Researcher: What surface does the binder cover on our target, the AraC effector-binding domain-containing protein from Actinomycetes?

The target sequence is: MPKIIDLPARPYVGIRRTITMTTFGLVADRIAGLIGWLAERGVSPADAPFLRYDSINMPEDRLVVQAGVPVATPVAGEGDIFADVLPAGRYVTESHHGHPDQLAGVISGMLAWGDEQGLAWDMTEKDGTEHWGCRLELYRTNPMVEPDPNNWDTDLQFRLA

The starting 77-residue minibinder is: SKEDSGLAVYIIHSRAKKEYHEYFIQAIYDNGDLTIDMAEAFIEFAQYMYDNSDGDERDHYSDLLDLLYDLLDKLKQ

Modelled complex:
């Protein structure tokens, strides 16, 4: 069930790529590298890794997406790895326990719920592209610990205007 | 580590259709980004899926395992 929460500013390190719905591998394969890069600096992840959707153009099949790893205190970036902060504010959130094939339906339901509540997303549309202030998918389950996809936990966090 | 690489498994299997799994893994290898730890993470998951499925799904993970072991061998050379 969707709910609204206040979230603080949350520092992270990330990598950004322009991808399509069939090329998530271009960003997904970077998370282990981010964790390793942090470990070389004596830093452990502070929370679940995530995808952050900067922009979505479904008709053109073009998305700008970050892979990110939260950190307890800011860490300077290097090369392709940048340092940033997830913005504080109000978020519509939902936790999904189940096979990730169900995520598209969960997301559609969450967006419809927010619209029915009269909420304004932190999103601006320009020339067919949606630009999101902060739209997150957080991956709570490690498949190496829980291999059954029906038991995976995915959190969604979509910032309100 | 192999444990850290499990998140790549999660994301690819959450966002990619089955028909693209082999393509994605091959592309990671071709870009020089597939580590031994990551290949072993993909293998562990694919083996679980193979052991717990049948029909077309089992055939899919059989094909994926064939690719992954081939790439793992190349990485160890």
């Amino acid at each position: 069930m969707p709910k609204i929460i206040d979230l603080p500013a949350r520092p992270y390190v990330g990598i950004r790529r322009t991808i399509t719905m069939t090329t998530f591998g271009l960003v997904a394969d970077r998370i282990a590298g981010l964790i390793g890069w942090l470990a070389e600096r004596g830093v452990s992840p502070a929370d679940a890794p995530f995808l952050r959707y900067d922009s979505i153009n479904m008709p053109e099949d073009r998305l700008v997406v970050q892979a990110g790893v939260p950190v307890a205190t800011p860490v300077a970036g290097e090369g392709d790895i940048f340092a940033d902060v997830l913005p504080a504010g109000r978020y519509v959130t939902e936790s999904h326990h189940g096979h990730p094939d169900q995520l598209a339906g969960v997301i559609s339901g969450m967006l419809a719920w927010g619209d029915e509540q009269g909420l304004a997303w932190d999103m601006t549309e320009k020339d067919g592209t949606e630009h999101w202030g902060c739209r997150l998918e957080l991956y709570r389950t490690n498949p190496m610990v829980e291999p059954d996809p029906n038991n995976w936990d995915t959190d969604l966090q979509f910032r309100l205007a | 580590s192999k444990e850290d690489s499990g998140l790549a498994v999660y994301i690819i299997h959450s966002r990619a259709k089955k028909e693209y799994h082999e393509y994605f893994i091959q592309a990671i290898y071709d870009n020089g980004d597939l580590t031994i730890d990551m290949a072993e993470a993909f293998i562990e998951f694919a083996q679980y899926m193979y052991d717990n499925s049948d029909g077309d799904e089992r055939d899919h993970y059989s094909d994926l395992l064939d690719l992954l072991y081939d790439l793992l061998d190349k990485l160890k050379q």

Modeller: It covers a largely hydrophobic patch of helices and strands, along with neighbouring loops, one of them rich in proline. All structures and binding effects here are inferred by computation, not observed.

Researcher: Each step is compared with the parent, meaning the best design so far. Does L7E, in the binder's first helix, compromise binding?

Modeller: Yes, it is predicted to compromise it severely. Binder L7 rests against target I31 and P49, while the glutamate variant has no reliable placement. Burying a charge among those nonpolar side chains is probably costly. L7 stays.

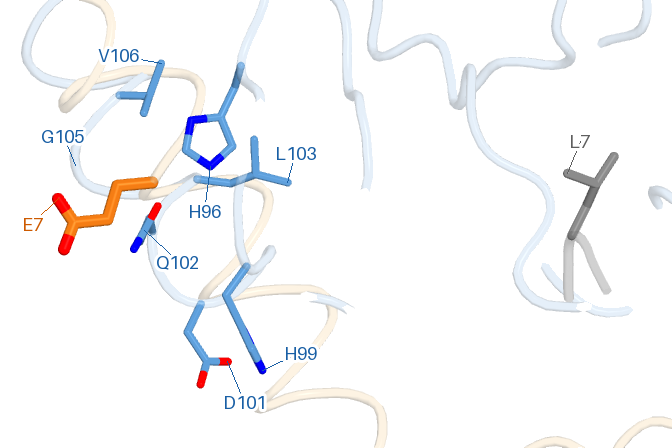
L7E overlaid on the parent's pose, with the old side chain gray, the new one orange and target residues, including H96, H99 and L103, blue. Throughout, dashed lines are the polar contacts of just the one model drawn; only those that persist from model to model count as bonds in the text.

Researcher: Is the interaction likely to be reinforced by F24K, in the binder's second helix?

Modeller: No, it is likely to be badly undermined. Binder F24 lies against target loop residues T22 and T23. Lysine may give up that packing without supplying a substitute, though its pose is too uncertain to tell. The parent is unchanged.

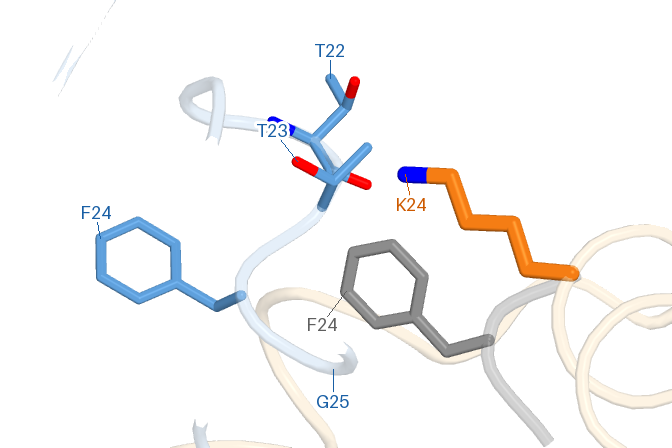
F24K overlaid on the parent's pose, with target T22, T23, F24 and G25.

Researcher: What's the likely effect of F24N at the same position?

Modeller: Likely a large loss in binding, so it is not kept. The ring that covers target T22 and T23 gives way to a short polar amide, and no dependable pose emerges. In this parent, asparagine apparently cannot make up for the lost packing.

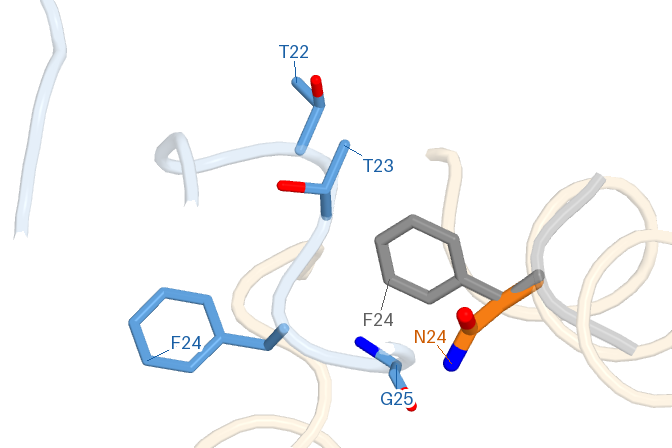
F24N overlaid on the parent's pose, with target T22 through G25.

Researcher: Which way does H21M, also in the second helix, shift affinity?

Modeller: Downward; predicted affinity drops sharply. Binder H21 has no consistent contact with the target, and the variant cannot be placed with confidence, so the contacts don't explain this loss. H21 stays.

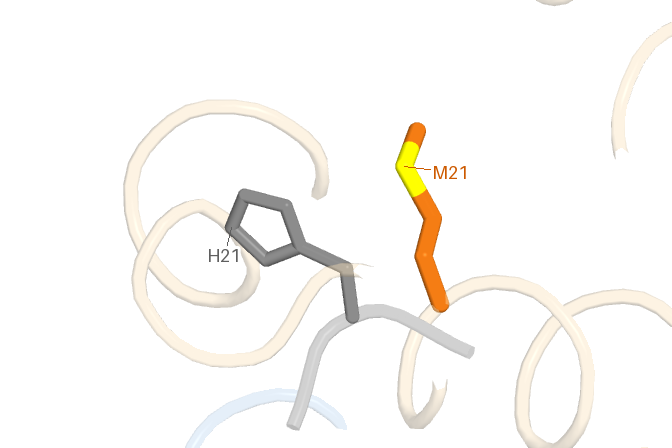
H21M, with no target residue near enough to be drawn.

Researcher: Should E3H, early in the first helix, go into the affinity-maturation round?

Modeller: No; it seems to undermine modelled binding greatly. Binder E3 has a backbone hydrogen bond with target N142, and the histidine variant has no trustworthy pose. A backbone bond alone says little about why the side chain matters.

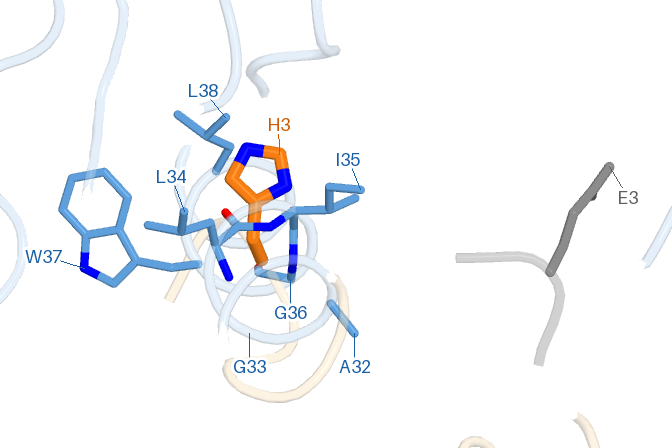
E3H overlaid on the parent's pose, with target residues including A32, I35 and W37.

Researcher: Does F45I, in the third helix, compromise binding relative to the parent?

Modeller: Yes, the prediction is weaker binding. Binder F45 nestles against target P149 and W152. The variant's placement is uncertain, but a smaller, branched isoleucine probably fits those rings less well than a flat aromatic does. F45 stays.

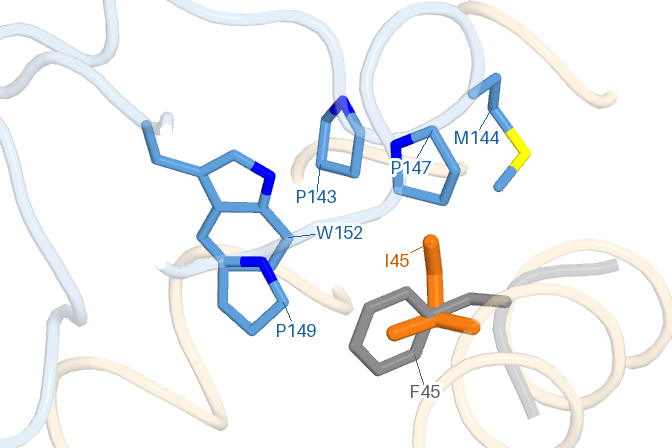
F45I, with target P143, M144, P147, P149 and W152.

Researcher: Is I11W, in the first helix, likely to reinforce the interaction?

Modeller: No, it likely weakens it a great deal. Binder I11 sits among target A28, L51 and Y139. Tryptophan yields no convincing pose, perhaps because it is too bulky for that hydrophobic space. I11 stays.

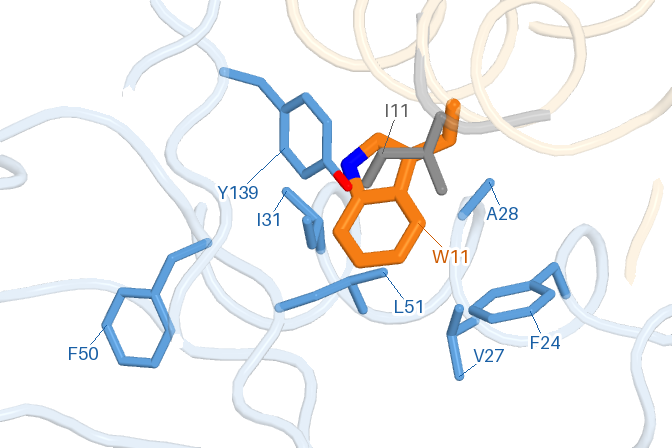
I11W, with target residues including A28, I31, L51 and Y139.

Researcher: What's the likely effect of Y48V, in the third helix?

Modeller: Likely a large loss in binding, so the parent stands. Binder Y48 leans on target P147 and D148, and with valine the complex is no longer well defined. This parent may depend on the ring's reach to that loop.

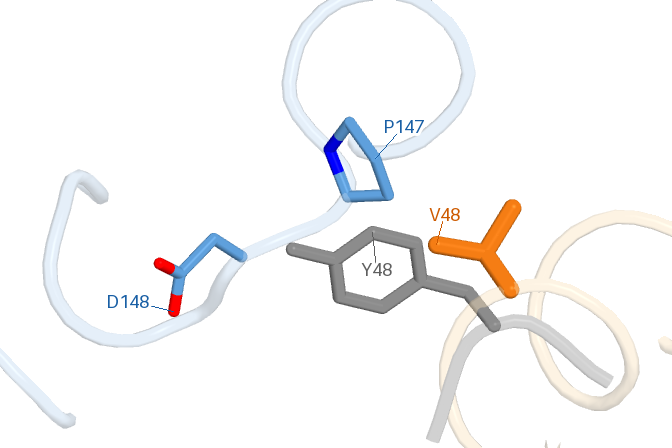
Y48V, with target P147 and D148.

Researcher: Predict the direction in which G6K, in the first helix, shifts affinity.

Modeller: Downward; affinity likely falls steeply. Binder G6 only grazes target N142, P143 and M144. A long lysine could crowd that loop, although there is no reliable pose to confirm it. G6 stays.

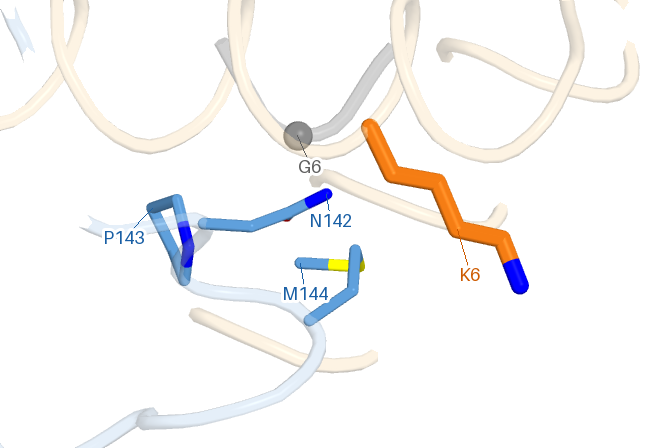
G6K overlaid on the parent's pose, with target N142, P143 and M144.

Researcher: Should F42W, in the third helix, go forward for maturation?

Modeller: No; predicted binding is far weaker. Binder F42 has no steady partner on the target, and the variant's position is unresolved. The larger ring might disturb the binder's own packing, but the contacts offer no explanation.

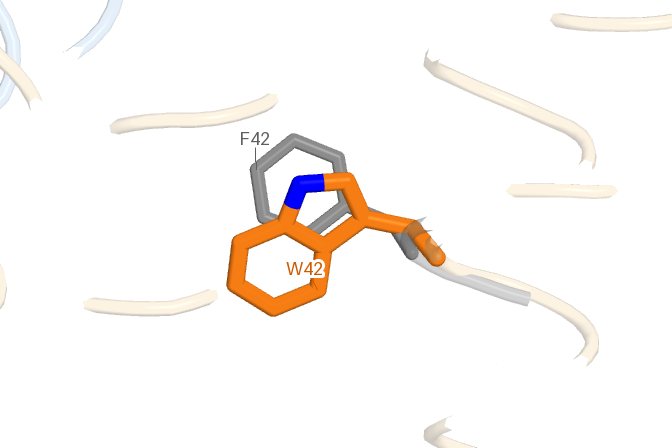
F42W overlaid on the parent's pose, with no target residue near enough to be drawn.

Researcher: Does A41F, next door, compromise binding?

Modeller: Yes, it is expected to. Binder A41 touches target M144, whereas the phenylalanine variant lacks a credible pose. A gap that suits a methyl group may not admit a ring. A41 stays.

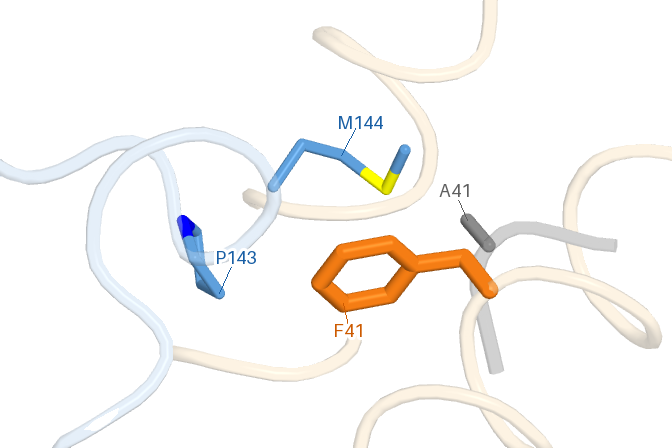
A41F, with target P143 and M144.

Researcher: Is the interaction likely to be reinforced by Y10Q, in the first helix?

Modeller: No, it is likely left about as is. Binder Y10 contacts target Y139, T141, P143 and W152, and hydrogen-bonds to T154 and the D153 backbone. Glutamine still meets Y139, P143 and W152 but bonds to the T141 backbone instead. Binder H13 also gains packing against target W152, and binder R15 against target E137. The exchanges seem to balance, and the parent remains.

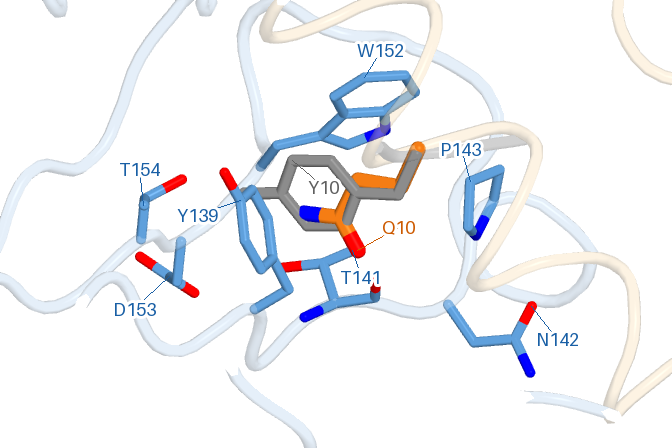
Y10Q, with target residues including Y139, T141, P143 and W152.

Researcher: What's the likely effect of R15L, further along that helix?

Modeller: Likely a loss in binding. Binder R15 lies against target F24, hydrogen-bonds to Y53 and forms a salt bridge with E137. The variant has no firm pose, and leucine can supply neither polar interaction, which plausibly explains the loss. R15 stays.

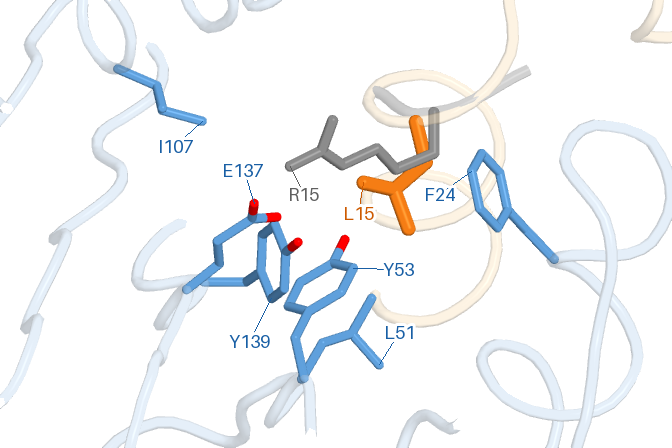
R15L, with target residues including F24, Y53 and E137.

Researcher: In which direction does L7W, in the same helix, shift affinity?

Modeller: Upward; predicted affinity rises greatly. Binder W7 keeps leucine's contacts with target I31 and P49 and extends to Y139, T141 and N142, while binder I12 picks up target A28. The broad indole probably fills space that leucine leaves open. This variant becomes the parent.

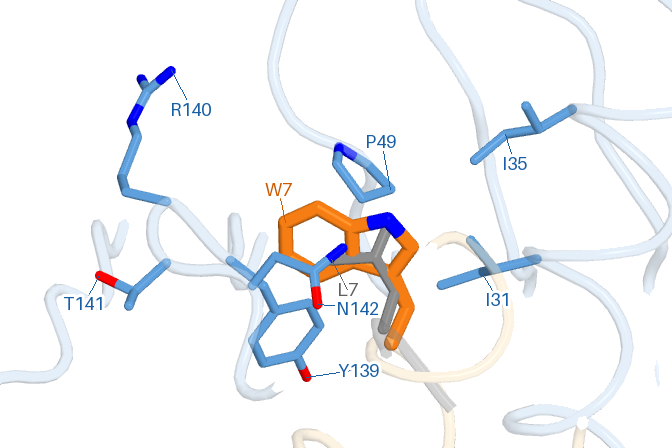
L7W, with target residues including I31, P49, Y139, T141 and N142.

Researcher: With W7 in place, should the binder's F24N go into the maturation round?

Modeller: Yes; it seems to boost modelled binding greatly and joins the parent. Where phenylalanine rests on target T22 and T23, binder N24 hydrogen-bonds to the backbone of target T22, F24 and G25 and fits against T23 and G25. Binder I12 shifts from target A28 to G25. The same mutation fares badly with L7, so W7 may secure a pose in which the amide can meet those backbone groups.

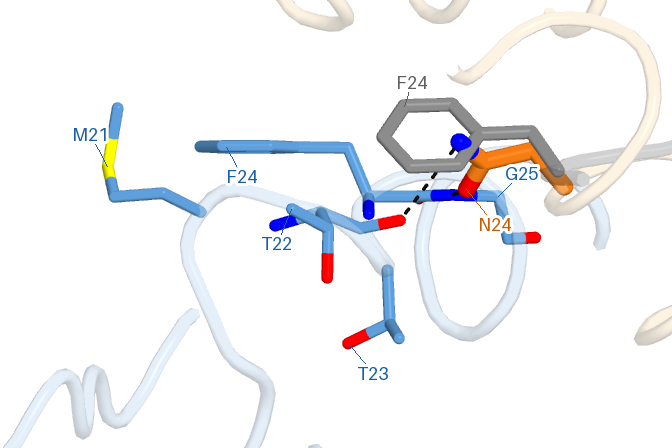
F24N, with target M21, T22, T23, F24 and G25.

Researcher: Does Y10A, in the first helix, compromise binding relative to this parent?

Modeller: No, it's a predicted improvement, and it is carried forward. Binder A10 touches only target P143, giving up tyrosine's hydrogen bonds and other packing. Binder H13 now reaches target W152 and binder S14 reaches target Y139, though binder F45 loses target P149. Removing the ring may let the helix settle more snugly, especially with W7 already contacting target Y139 and T141.

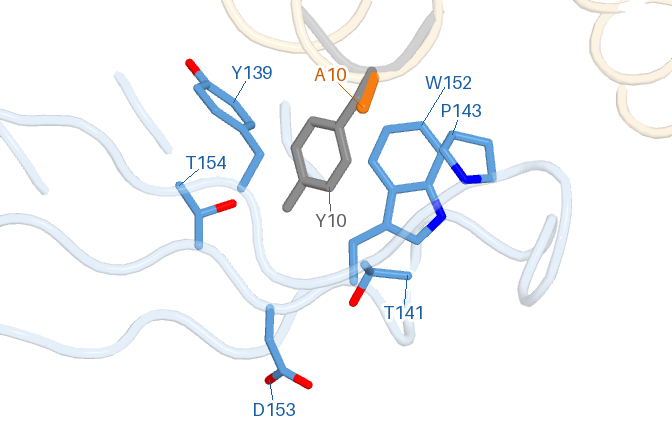
Y10A, with target Y139, T141, P143, W152, D153 and T154.

Researcher: Is Y48V likely to reinforce the interaction in this background?

Modeller: No, it likely leaves it much the same, so Y48 stays. Valine retains target P147 but loses D148, while binder F45 gains target P143 and P147. Unlike the starting design, this parent may be anchored well enough elsewhere to spare the ring.

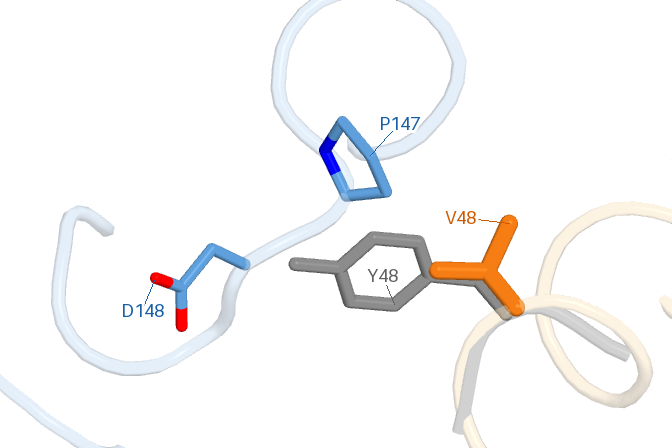
Y48V, beside target P147 and D148.

Researcher: What's the likely effect of Y48F?

Modeller: Likely no real change in binding. Phenylalanine covers target P147 and D148 as tyrosine does, and binder F45 regains target P149. The hydroxyl appears to contribute little. The parent is retained.

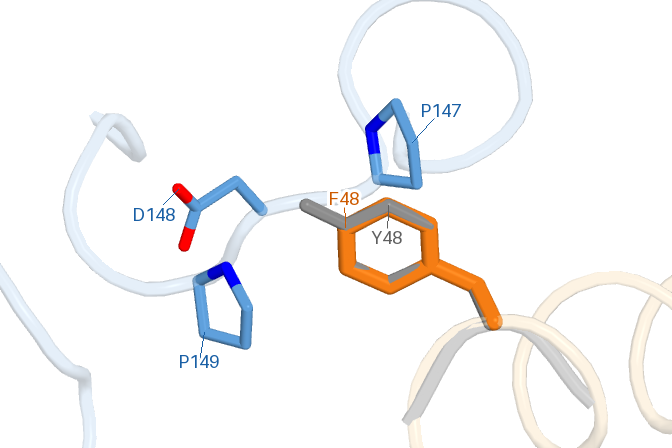
Y48F, with target P147, D148 and P149.

Researcher: Which design comes out best overall?

Modeller: L7W+Y10A+F24N, which is predicted to bind far better than the start and has a confidently modelled interface.

Its sequence is: SKEDSGWAVAIIHSRAKKEYHEYNIQAIYDNGDLTIDMAEAFIEFAQYMYDNSDGDERDHYSDLLDLLYDLLDKLKQ

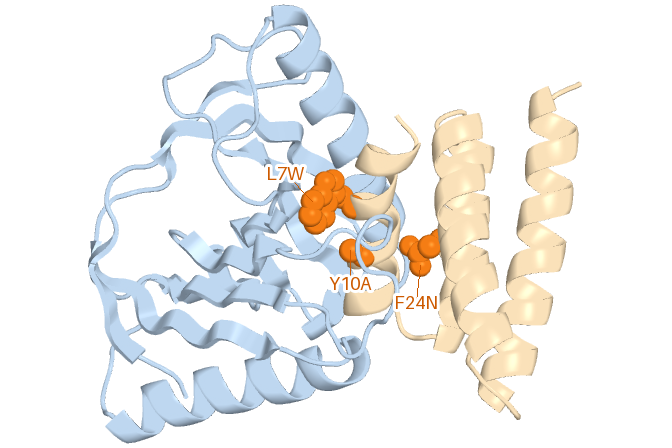
The whole final complex, with the target pale blue, the binder pale orange and the side chains changed by L7W+Y10A+F24N as orange spheres.

Researcher: So what does this target want from a binder?

Modeller: The predictions favor a first helix with a large aromatic, W7, spanning target I31, P49 and Y139, and a medium-sized hydrophobe, I11, against target A28 and L51. They also favor binder R15, whose charged group pairs with target Y53 and E137. Once W7 is present, they prefer a short amide, N24, bonding to the target backbone from T22 to G25. With both in place, a small A10 does better than tyrosine.

Along the target's proline-rich loop, they favor a small binder A41 and an aromatic F45, while position 48 accepts tyrosine, phenylalanine or valine in the best design. The things to avoid, each judged only in the starting binder, are glutamate at 7, lysine at 24, leucine at 15 and added bulk at 6, 11 or 41, along with E3H, H21M and F42W, whose predicted losses the contacts leave unexplained.